Biochemist: A tryptophan sits in a loop at this site, with several tyrosines nearby. The target is a bacterial cyclophilin-like domain-containing protein, and its partner is a 92-residue minibinder.

The target sequence is: MRIKISHNENIIKIRLDDNESSKSLYEQLPFSVKIEDYASIEKIFYPPKKLSIKNSPDGYQAKAGDVTYYAPWGDVAIFYKGFSYADKLIRLGEITEGRDVLKKLEGVEVVVEKDEISN

The starting binder is: QVFTVTPEQKELANEVLYELRRYAPEMTEEVREAMKELQEAIKEGVPEKLVEVDLDLDGKNDLIILEMQASGKVTLTVNFADGTQVVIERQQ

Co-folded model of the target and the binder:
């Protein structure tokens, strides 16, 4: 499962892992949401519906480039800096392209959609 | 004599701000605004910022105090309405 996040000409491409949480995100696409910084460590947005947390691990230690879900807040968190282990943080996948663009996306509305090889 | 918050202290302040999430069971609109106020104070290098918000969702406001000291110490203190206190700190 591949997705992209776009604002104007800025594009971030992500490879999703094969797990329940990632599938529940993929099934909601496409949507538009505001993306914002949190603590100069990650960019966050809120998918329209909370993701499934079935069969997910108890937590995760994120590294730069990781795409995650923080279950208590219901946000997708895209890390541009690694940090300590967080309970209830679930890895969804990782950035494959556009990591350098991520910091530029602040307080803007982005389109999140499937990045399929179609047609 | 003039204290200027350094980039390294801002980084430590962001670390303590990130750990504040442990005490916020939900990201309510009020908590989101409180987090933004703290983030802005860090960006601008304001050495002390106080924010009141119902952080633990008990219906009463809690007090959050962010301090970046000349010693290189950075603290984020939460004084909950029930009298409980949490201190998150880092040292340069």
């Amino acid at each position: 499962m591949r997705i992209k996040i776009s604002h104007n000409e800025n594009i971030i491409k992500i490879r999703l892992d094969d797990n329940e949480s990632s599938k529940s995100l993929y099934e909601q696409l496409p949507f538009s949401v505001k993306i914002e910084d949190y603590a100069s460590i990650e960019k966050i947005f809120y998918p329209p519906k909370k993701l499934s947390i079935k069969n997910s691990p108890d937590g995760y230690q994120a590294k730069a480039g990781d795409v995650t879900y923080y279950a208590p807040w219901g946000d997708v968190a895209i890390f541009y800096k690694g940090f300590s282990y967080a309970d209830k943080l679930i890895r969804l996948g990782e950035i494959t392209e556009g990591r350098d663009v991520l910091k530029k996306l602040e307080g803007v509305e982005v389109v999140v959609e499937k990045d399929e090889i179609s047609n | 004599q003039v204290f200027t918050v350094t980039p390294e202290q801002k980084e430590l302040a962001n670390e303590v701000l990130y750990e504040l999430r442990r005490y916020a069971p939900e990201m309510t609109e009020e908590v989101r605004e409180a987090m933004k106020e703290l983030q802005e104070a860090i960006k601008e290098g304001v050495p002390e910022k106080l924010v009141e918000v119902d952080l633990d969702l008990d219906g009463k406001n809690d007090l959050i105090i962010l301090e970046m000291q000349a010693s290189g110490k950075v603290t984020l203190t939460v004084n909950f309405a029930d009298g409980t206190q949490v201190v998150i700190e880092r040292q340069q």

How do the two meet?

Structural biologist: Every complex here is a computed model, and every outcome a prediction drawn from it, with nothing measured. The binder presents two helices and the loop between them. Its first helix lies against target Tyr38, Glu42 and Phe83, its loop meets that tryptophan, Trp73, and its second helix reaches the target stretch from Glu36 to Ala39.

Biochemist: What does Gln39Arg do in the binder's second helix?

Structural biologist: Gln39 hydrogen-bonds to the backbone of target Asp37 and Ala39 and rests against Tyr38. Computed binding goes down with the replacement. The model cannot place this design reliably, so I can only infer that the longer, charged arginine fits those backbone groups poorly.

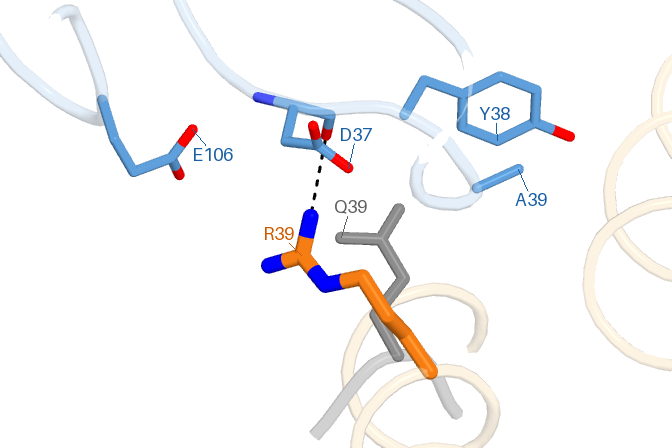
Gln39Arg beside target Asp37, Tyr38 and Ala39, with the old side chain gray, the new one orange and target residues blue. In every panel, a dashed line is a polar contact in that particular model; the text goes by what most predictions agree on, which may be fewer bonds.

Biochemist: And Met27Ala, in the binder's loop?

Structural biologist: Met27 lies against target Tyr46 and Trp73. Alanine is predicted to be tolerated, without benefit, so the starting design stays. It touches both rings too, while binder Arg21 gains salt bridges to target Glu42 and Asp75. The methionine's length appears dispensable.

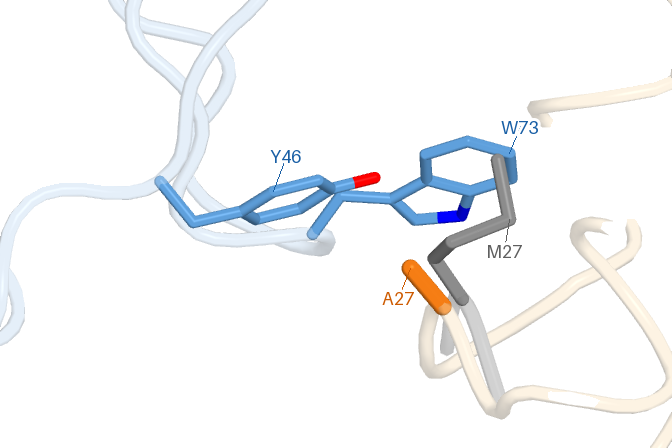
Met27Ala with target Tyr46 and Trp73.

Biochemist: What about Ala24Ile in the same loop?

Structural biologist: Ala24 makes a backbone hydrogen bond to target Trp73. Computed binding hardly moves, and alanine stays. Isoleucine keeps the bond and leans on the ring, but binder Met35 loses its contact there, perhaps cancelling any gain.

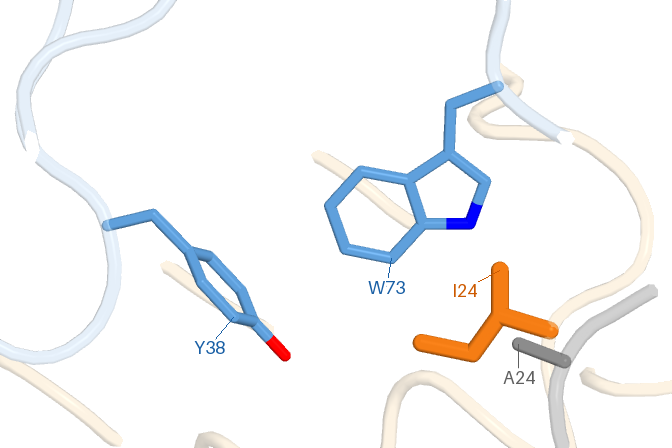
Ala24Ile with target Tyr38 and Trp73.

Biochemist: Glu8Lys reverses a charge in the first helix. What follows?

Structural biologist: Binder Glu8 has no lasting contact with the target. The prediction is essentially unchanged, and the replacement is dropped. Lysine finds no partner either, which probably explains the indifference.

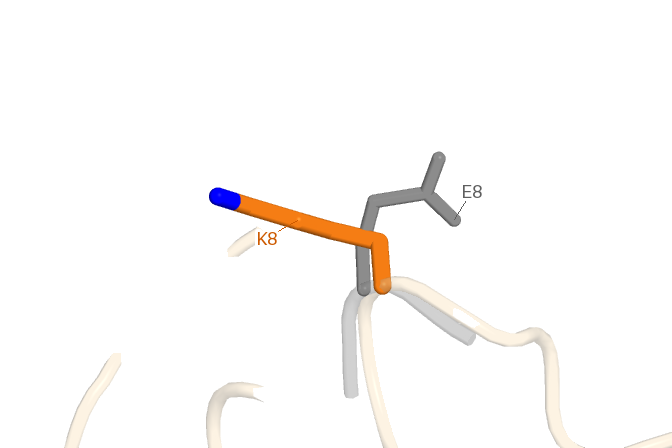
Glu8Lys, with no target residue near enough to draw.

Biochemist: How does Glu15Leu + Met35Trp fare, with a replacement in each helix?

Structural biologist: Glu15 rests on target Phe83, and Met35 on target Tyr38 and Trp73. The pair comes out behind the starting design in the prediction. Leu15 only grazes target Ile41, while Trp35 keeps both aromatic neighbors and hydrogen-bonds to Tyr38. Lost Phe83 contact or the indole's bulk could be responsible, but I cannot separate them.

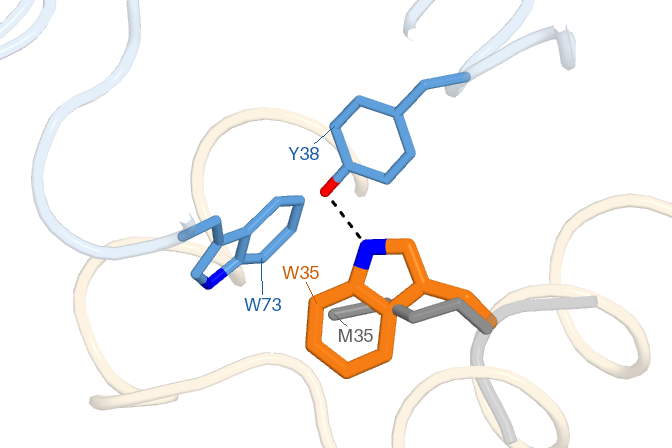
Met35Trp with target Tyr38 and Trp73.

Biochemist: And Arg21Lys + Glu26Ala?

Structural biologist: Arg21, in the first helix, touches target Tyr70 and Trp73, and loop residue Glu26 brushes target Pro72 and Trp73. Computed binding goes up, making this the best design so far. Lys21 keeps both ring contacts and adds target Tyr38, a salt bridge to Glu42 and a backbone hydrogen bond to Tyr70. Ala26 remains peripheral. Lysine may suit a spot where aromatic rings flank an acid, though neither replacement can take sole credit.

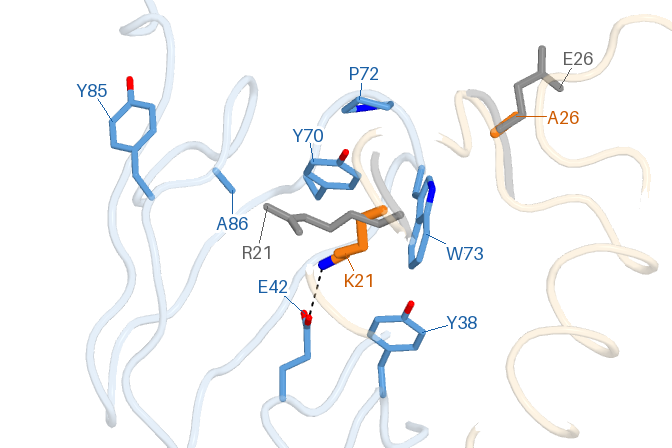
Arg21Lys + Glu26Ala with target Tyr38, Glu42, Tyr70, Pro72 and Trp73.

Biochemist: With those two carried forward, what does Glu15Trp do?

Structural biologist: Glu15 has target Phe83 as its partner. The replacement is predicted to be advantageous and is kept. Trp15 spreads over target Ile41, Phe83 and Ser84, while binder Tyr18 and Glu19 give up their Phe83 contacts. In this setting, the broad ring may cover that largely nonpolar patch better.

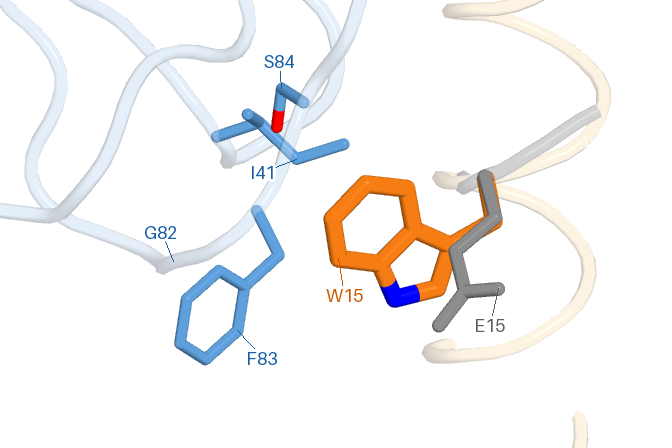
Glu15Trp with target Ile41, Phe83 and Ser84.

Biochemist: What does Met27Ala do on this background?

Structural biologist: Here Met27 touches only target Trp73. The design draws level with the best design so far in the prediction, so methionine stays. Ala27 meets target Tyr46 and Trp73, and binder Lys21 gains a salt bridge to target Asp75. Losses may offset that: binder Trp15 leaves target Ile41, and binder Arg32 loses its bridge to target Glu36.

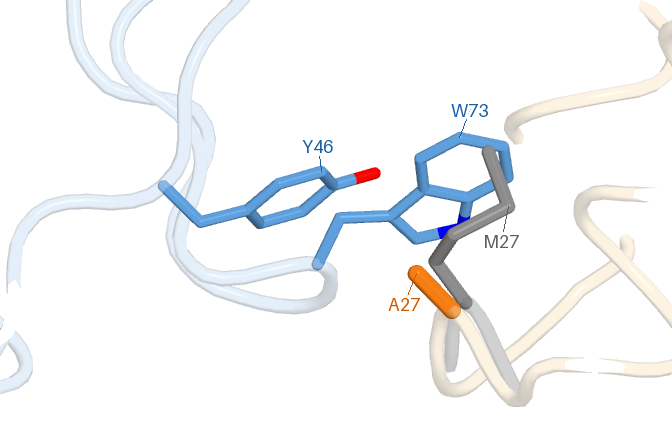
Met27Ala beside target Tyr46 and Trp73.

Biochemist: What about Tyr18Met in the first helix?

Structural biologist: Tyr18 sits among target Tyr38, Ile41, Glu42, Phe79 and Ser84, hydrogen-bonding to the Ser84 backbone. Methionine comes out ahead in the prediction and joins the best design so far. It gives up Ser84, keeps the others and adds target Ala39 and Phe83, while binder Trp15 loses target Ile41. A flexible, nonpolar chain probably follows this pocket's shape better than a rigid ring.

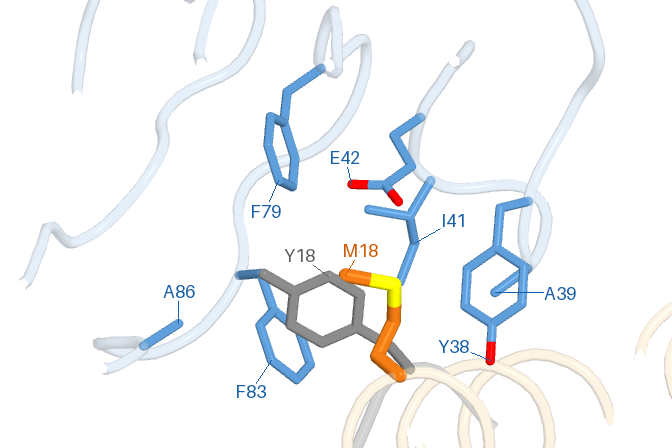
Tyr18Met with target Tyr38, Ala39, Ile41, Glu42, Phe79 and Phe83.

Biochemist: And if Trp15Glu restores the original residue there?

Structural biologist: Trp15 now touches just target Phe83. The reversal is predicted to be tolerated, though tryptophan is retained. Glutamate touches the same ring, suggesting that tryptophan's earlier advantage fades once binder Met18 is present.

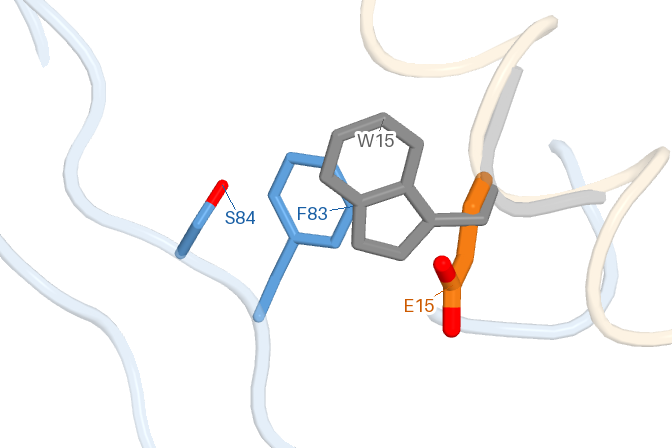
Trp15Glu with target Phe83 and Ser84.

Biochemist: How does Gln39His fare?

Structural biologist: Binder Gln39 lies against target Tyr38 and hydrogen-bonds to the backbone of target Ala39. Histidine is predicted to be severely damaging and is discarded. As with arginine, no dependable arrangement of the complex emerges. Glutamine's reach and amide geometry may be what this backbone needs.

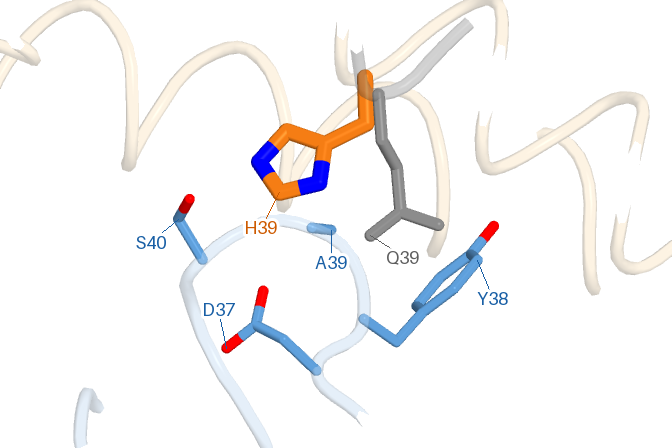
Gln39His laid onto the earlier design's pose, with target Asp37, Tyr38, Ala39 and Ser40.

Biochemist: What happens with Trp15Phe + Lys21Tyr?

Structural biologist: Trp15 touches target Phe83, while Lys21 lies among target Tyr38, Tyr70 and Trp73 and pairs with Glu42. Computed binding goes down sharply, so neither is kept. Phe15 touches target Ile41 and Phe83. Tyr21 keeps Tyr70 and Trp73 and reaches Phe83 and Ala86, but loses Tyr38 and the salt bridge. I suspect the missing charge, although the replacements come together.

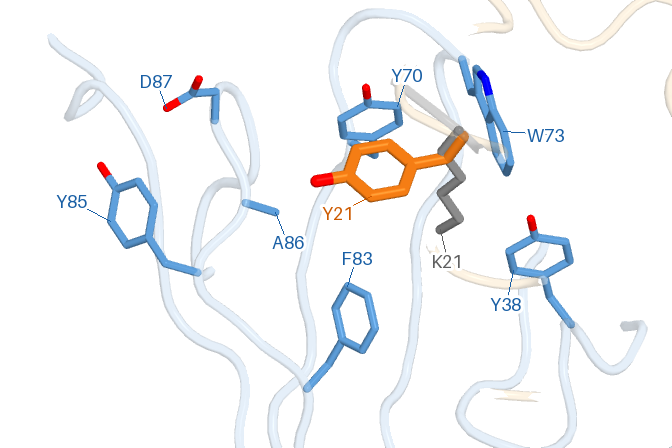
Lys21Tyr with target Tyr38, Tyr70, Trp73, Phe83 and Ala86.

Biochemist: And Lys36His, in the second helix?

Structural biologist: Binder Lys36 forms a salt bridge with target Glu36. Computed binding holds steady, and lysine stays. Histidine makes no persistent contact, so that bridge seems to contribute little, as is common for ion pairs exposed to water.

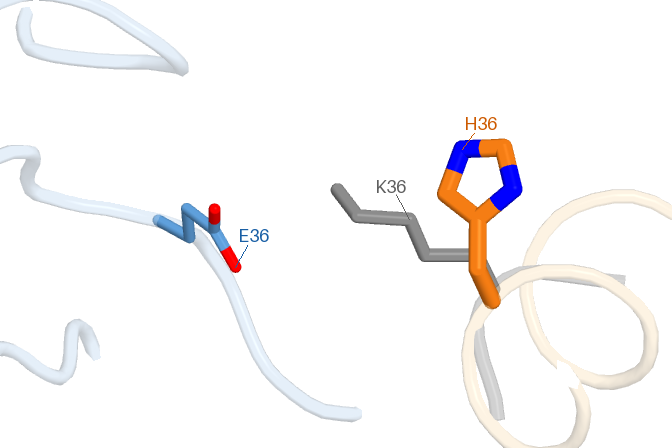
Lys36His with target Glu36.

Biochemist: What about Trp15Asp + Lys36Arg?

Structural biologist: The old residues contact target Phe83 and Glu36, respectively. This design falls behind in the prediction and is set aside. Asp15 still touches Phe83, while Arg36 has no stable partner. Since losing that bridge is tolerated with histidine, a short, charged aspartate beside the phenyl ring is a plausible cause, though unproven.

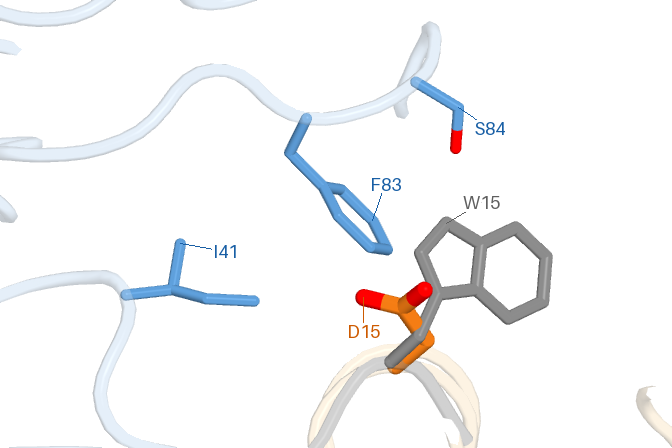
Trp15Asp with target Ile41, Phe83 and Ser84.

Biochemist: What does Pro25Val do in the binder's loop?

Structural biologist: Pro25 only skims target Pro72. The design comes out far behind in the prediction, so proline stays. Valine grazes target Pro72 and Trp73. Binder Ala24 stops nestling against Trp73 and binder Met18 leaves target Phe79, but polar contacts appear elsewhere. The contacts don't explain so large a drop; proline's restricted backbone may hold the loop in shape.

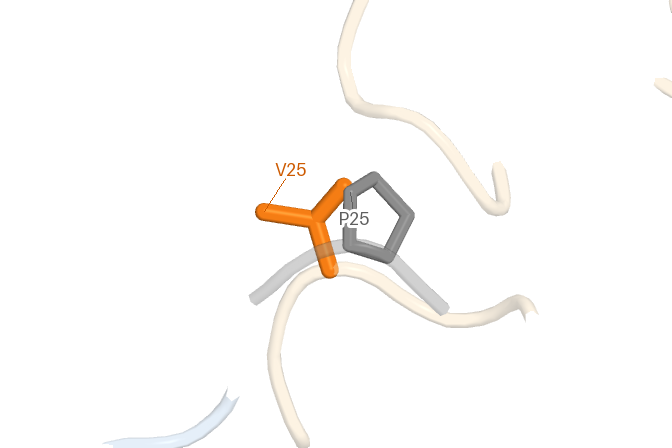
Pro25Val, with no target residue near enough to draw.

Biochemist: And Met27Trp?

Structural biologist: Met27 rests on target Trp73. Tryptophan is predicted to be highly damaging and is not kept. It touches target Tyr38, Tyr46 and Trp73 and even hydrogen-bonds to Tyr46. Fitting so large a ring may strain the loop, a cost that added contacts would not reveal.

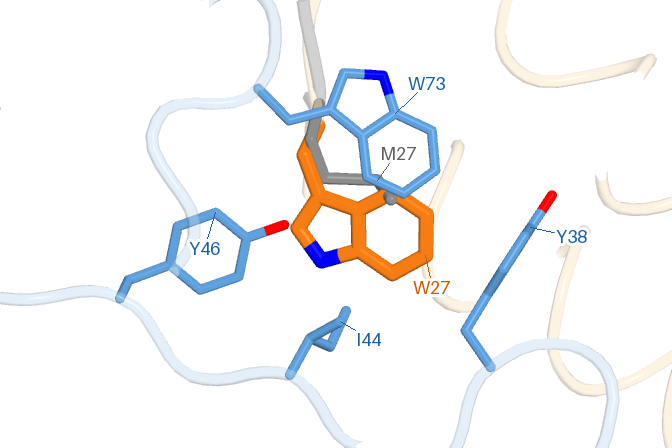
Met27Trp with target Tyr38, Ile44, Tyr46 and Trp73.

Biochemist: How does Lys21Met + Ala26Tyr compare?

Structural biologist: Lys21 pairs with target Glu42 amid Tyr38, Tyr70 and Trp73, and Ala26 lightly brushes target Pro72 and Trp73. Computed binding goes down, and both replacements are dropped. Met21 retains Tyr70 and Trp73, with a backbone hydrogen bond to Tyr70, but loses Tyr38 and Glu42. Tyr26 scarcely reaches Trp73. This again suggests that lysine's charge matters, without isolating it.

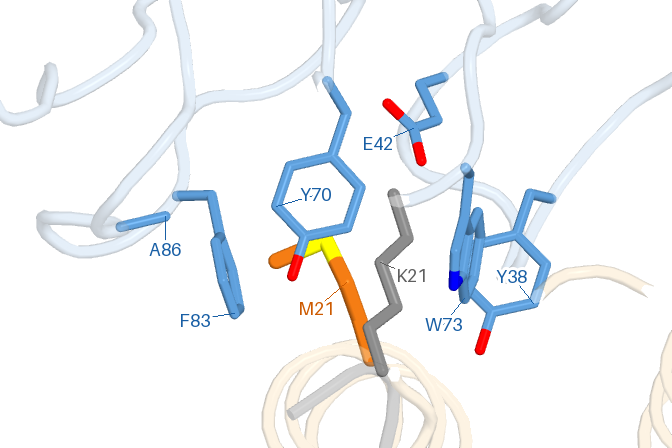
Lys21Met with target Tyr38, Glu42, Tyr70 and Trp73.

Biochemist: What does Met27Ala give on the present background?

Structural biologist: Met27 still has target Trp73 as its only partner. Alanine comes out ahead in the prediction, giving a new best design so far. It touches target Tyr46 and Trp73, binder Val31 and Arg32 settle against Trp73 and Tyr46 respectively, and binder Lys21 adds a bridge to target Asp75. Arg32 loses its bridge to target Glu36 but also escapes the like charge of target Lys34. A small residue may let its neighbors close in, although the earlier ties suggest that the benefit depends on the surrounding sequence.

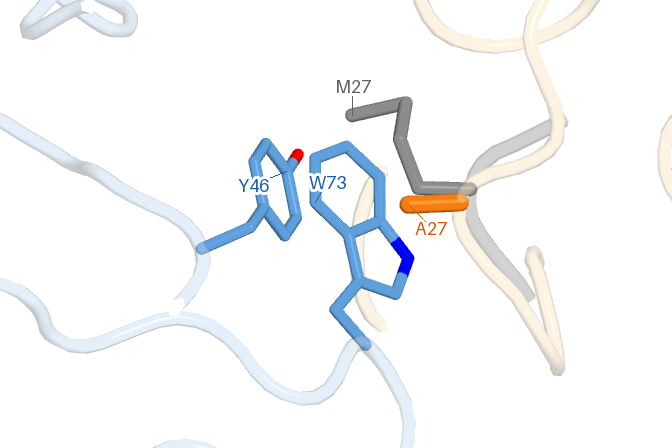
Met27Ala next to target Tyr46 and Trp73.

Biochemist: And Trp15Glu + Lys49Leu?

Structural biologist: Trp15 lies on target Phe83, while Lys49, in the binder's first strand, has no regular target partner. The pair is predicted to be tolerated, with no gain, and is not adopted. Glu15 keeps the Phe83 contact and Leu49 finds none, so the interface probably changes little.

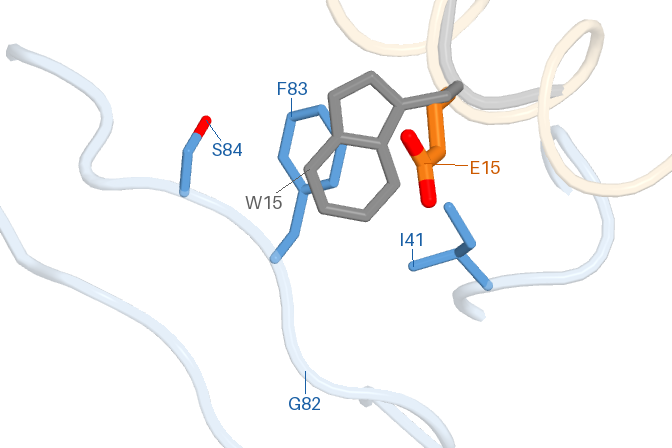
Trp15Glu with target Ile41, Phe83 and Ser84.

Biochemist: Which design is best overall?

Structural biologist: The one carrying Glu15Trp + Tyr18Met + Arg21Lys + Glu26Ala + Met27Ala. It comes out far ahead of the start in the prediction, and its interface is modeled with confidence.

Its sequence is: QVFTVTPEQKELANWVLMELKRYAPAATEEVREAMKELQEAIKEGVPEKLVEVDLDLDGKNDLIILEMQASGKVTLTVNFADGTQVVIERQQ

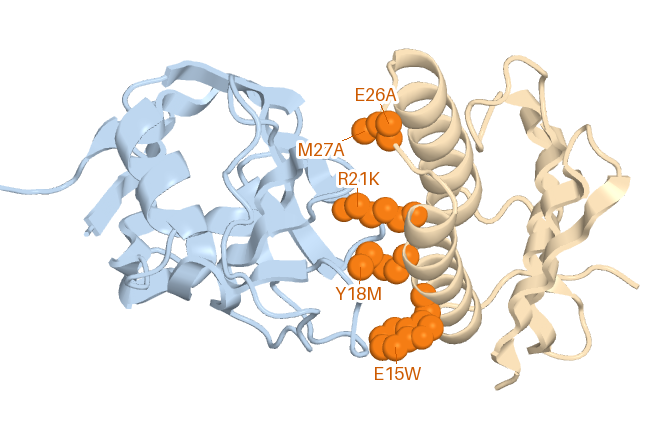
The whole final complex, with the target pale blue, the binder pale orange and side chains that differ from the start as orange spheres.

Biochemist: So what does this target want from a binder?

Structural biologist: The predictions favor flexible side chains fitted among its aromatic rings. On the binder's first helix, that means methionine at 18, against target Tyr38, Ile41, Phe79 and Phe83. It probably also means lysine at 21, whose hydrocarbon stem can lie along target Tyr38, Tyr70 and Trp73 while its charge meets Glu42 and Asp75, though all the evidence there comes from paired replacements. On the second helix, they favor glutamine at 39, hydrogen-bonded to the target backbone. In the binder's loop, they favor proline at 25 and, once the other replacements are present, a small alanine at 27 beside target Tyr46 and Trp73.

Binder position 15 ends up accepting tryptophan or glutamate against target Phe83, and positions 8, 24, 36 and 49 show some latitude. The predictions argue against arginine or histidine at binder position 39, valine at 25 and, less certainly, an uncharged residue at 21 or aspartate at 15. They also disfavor tryptophan at 27, however many extra contacts it appears to offer.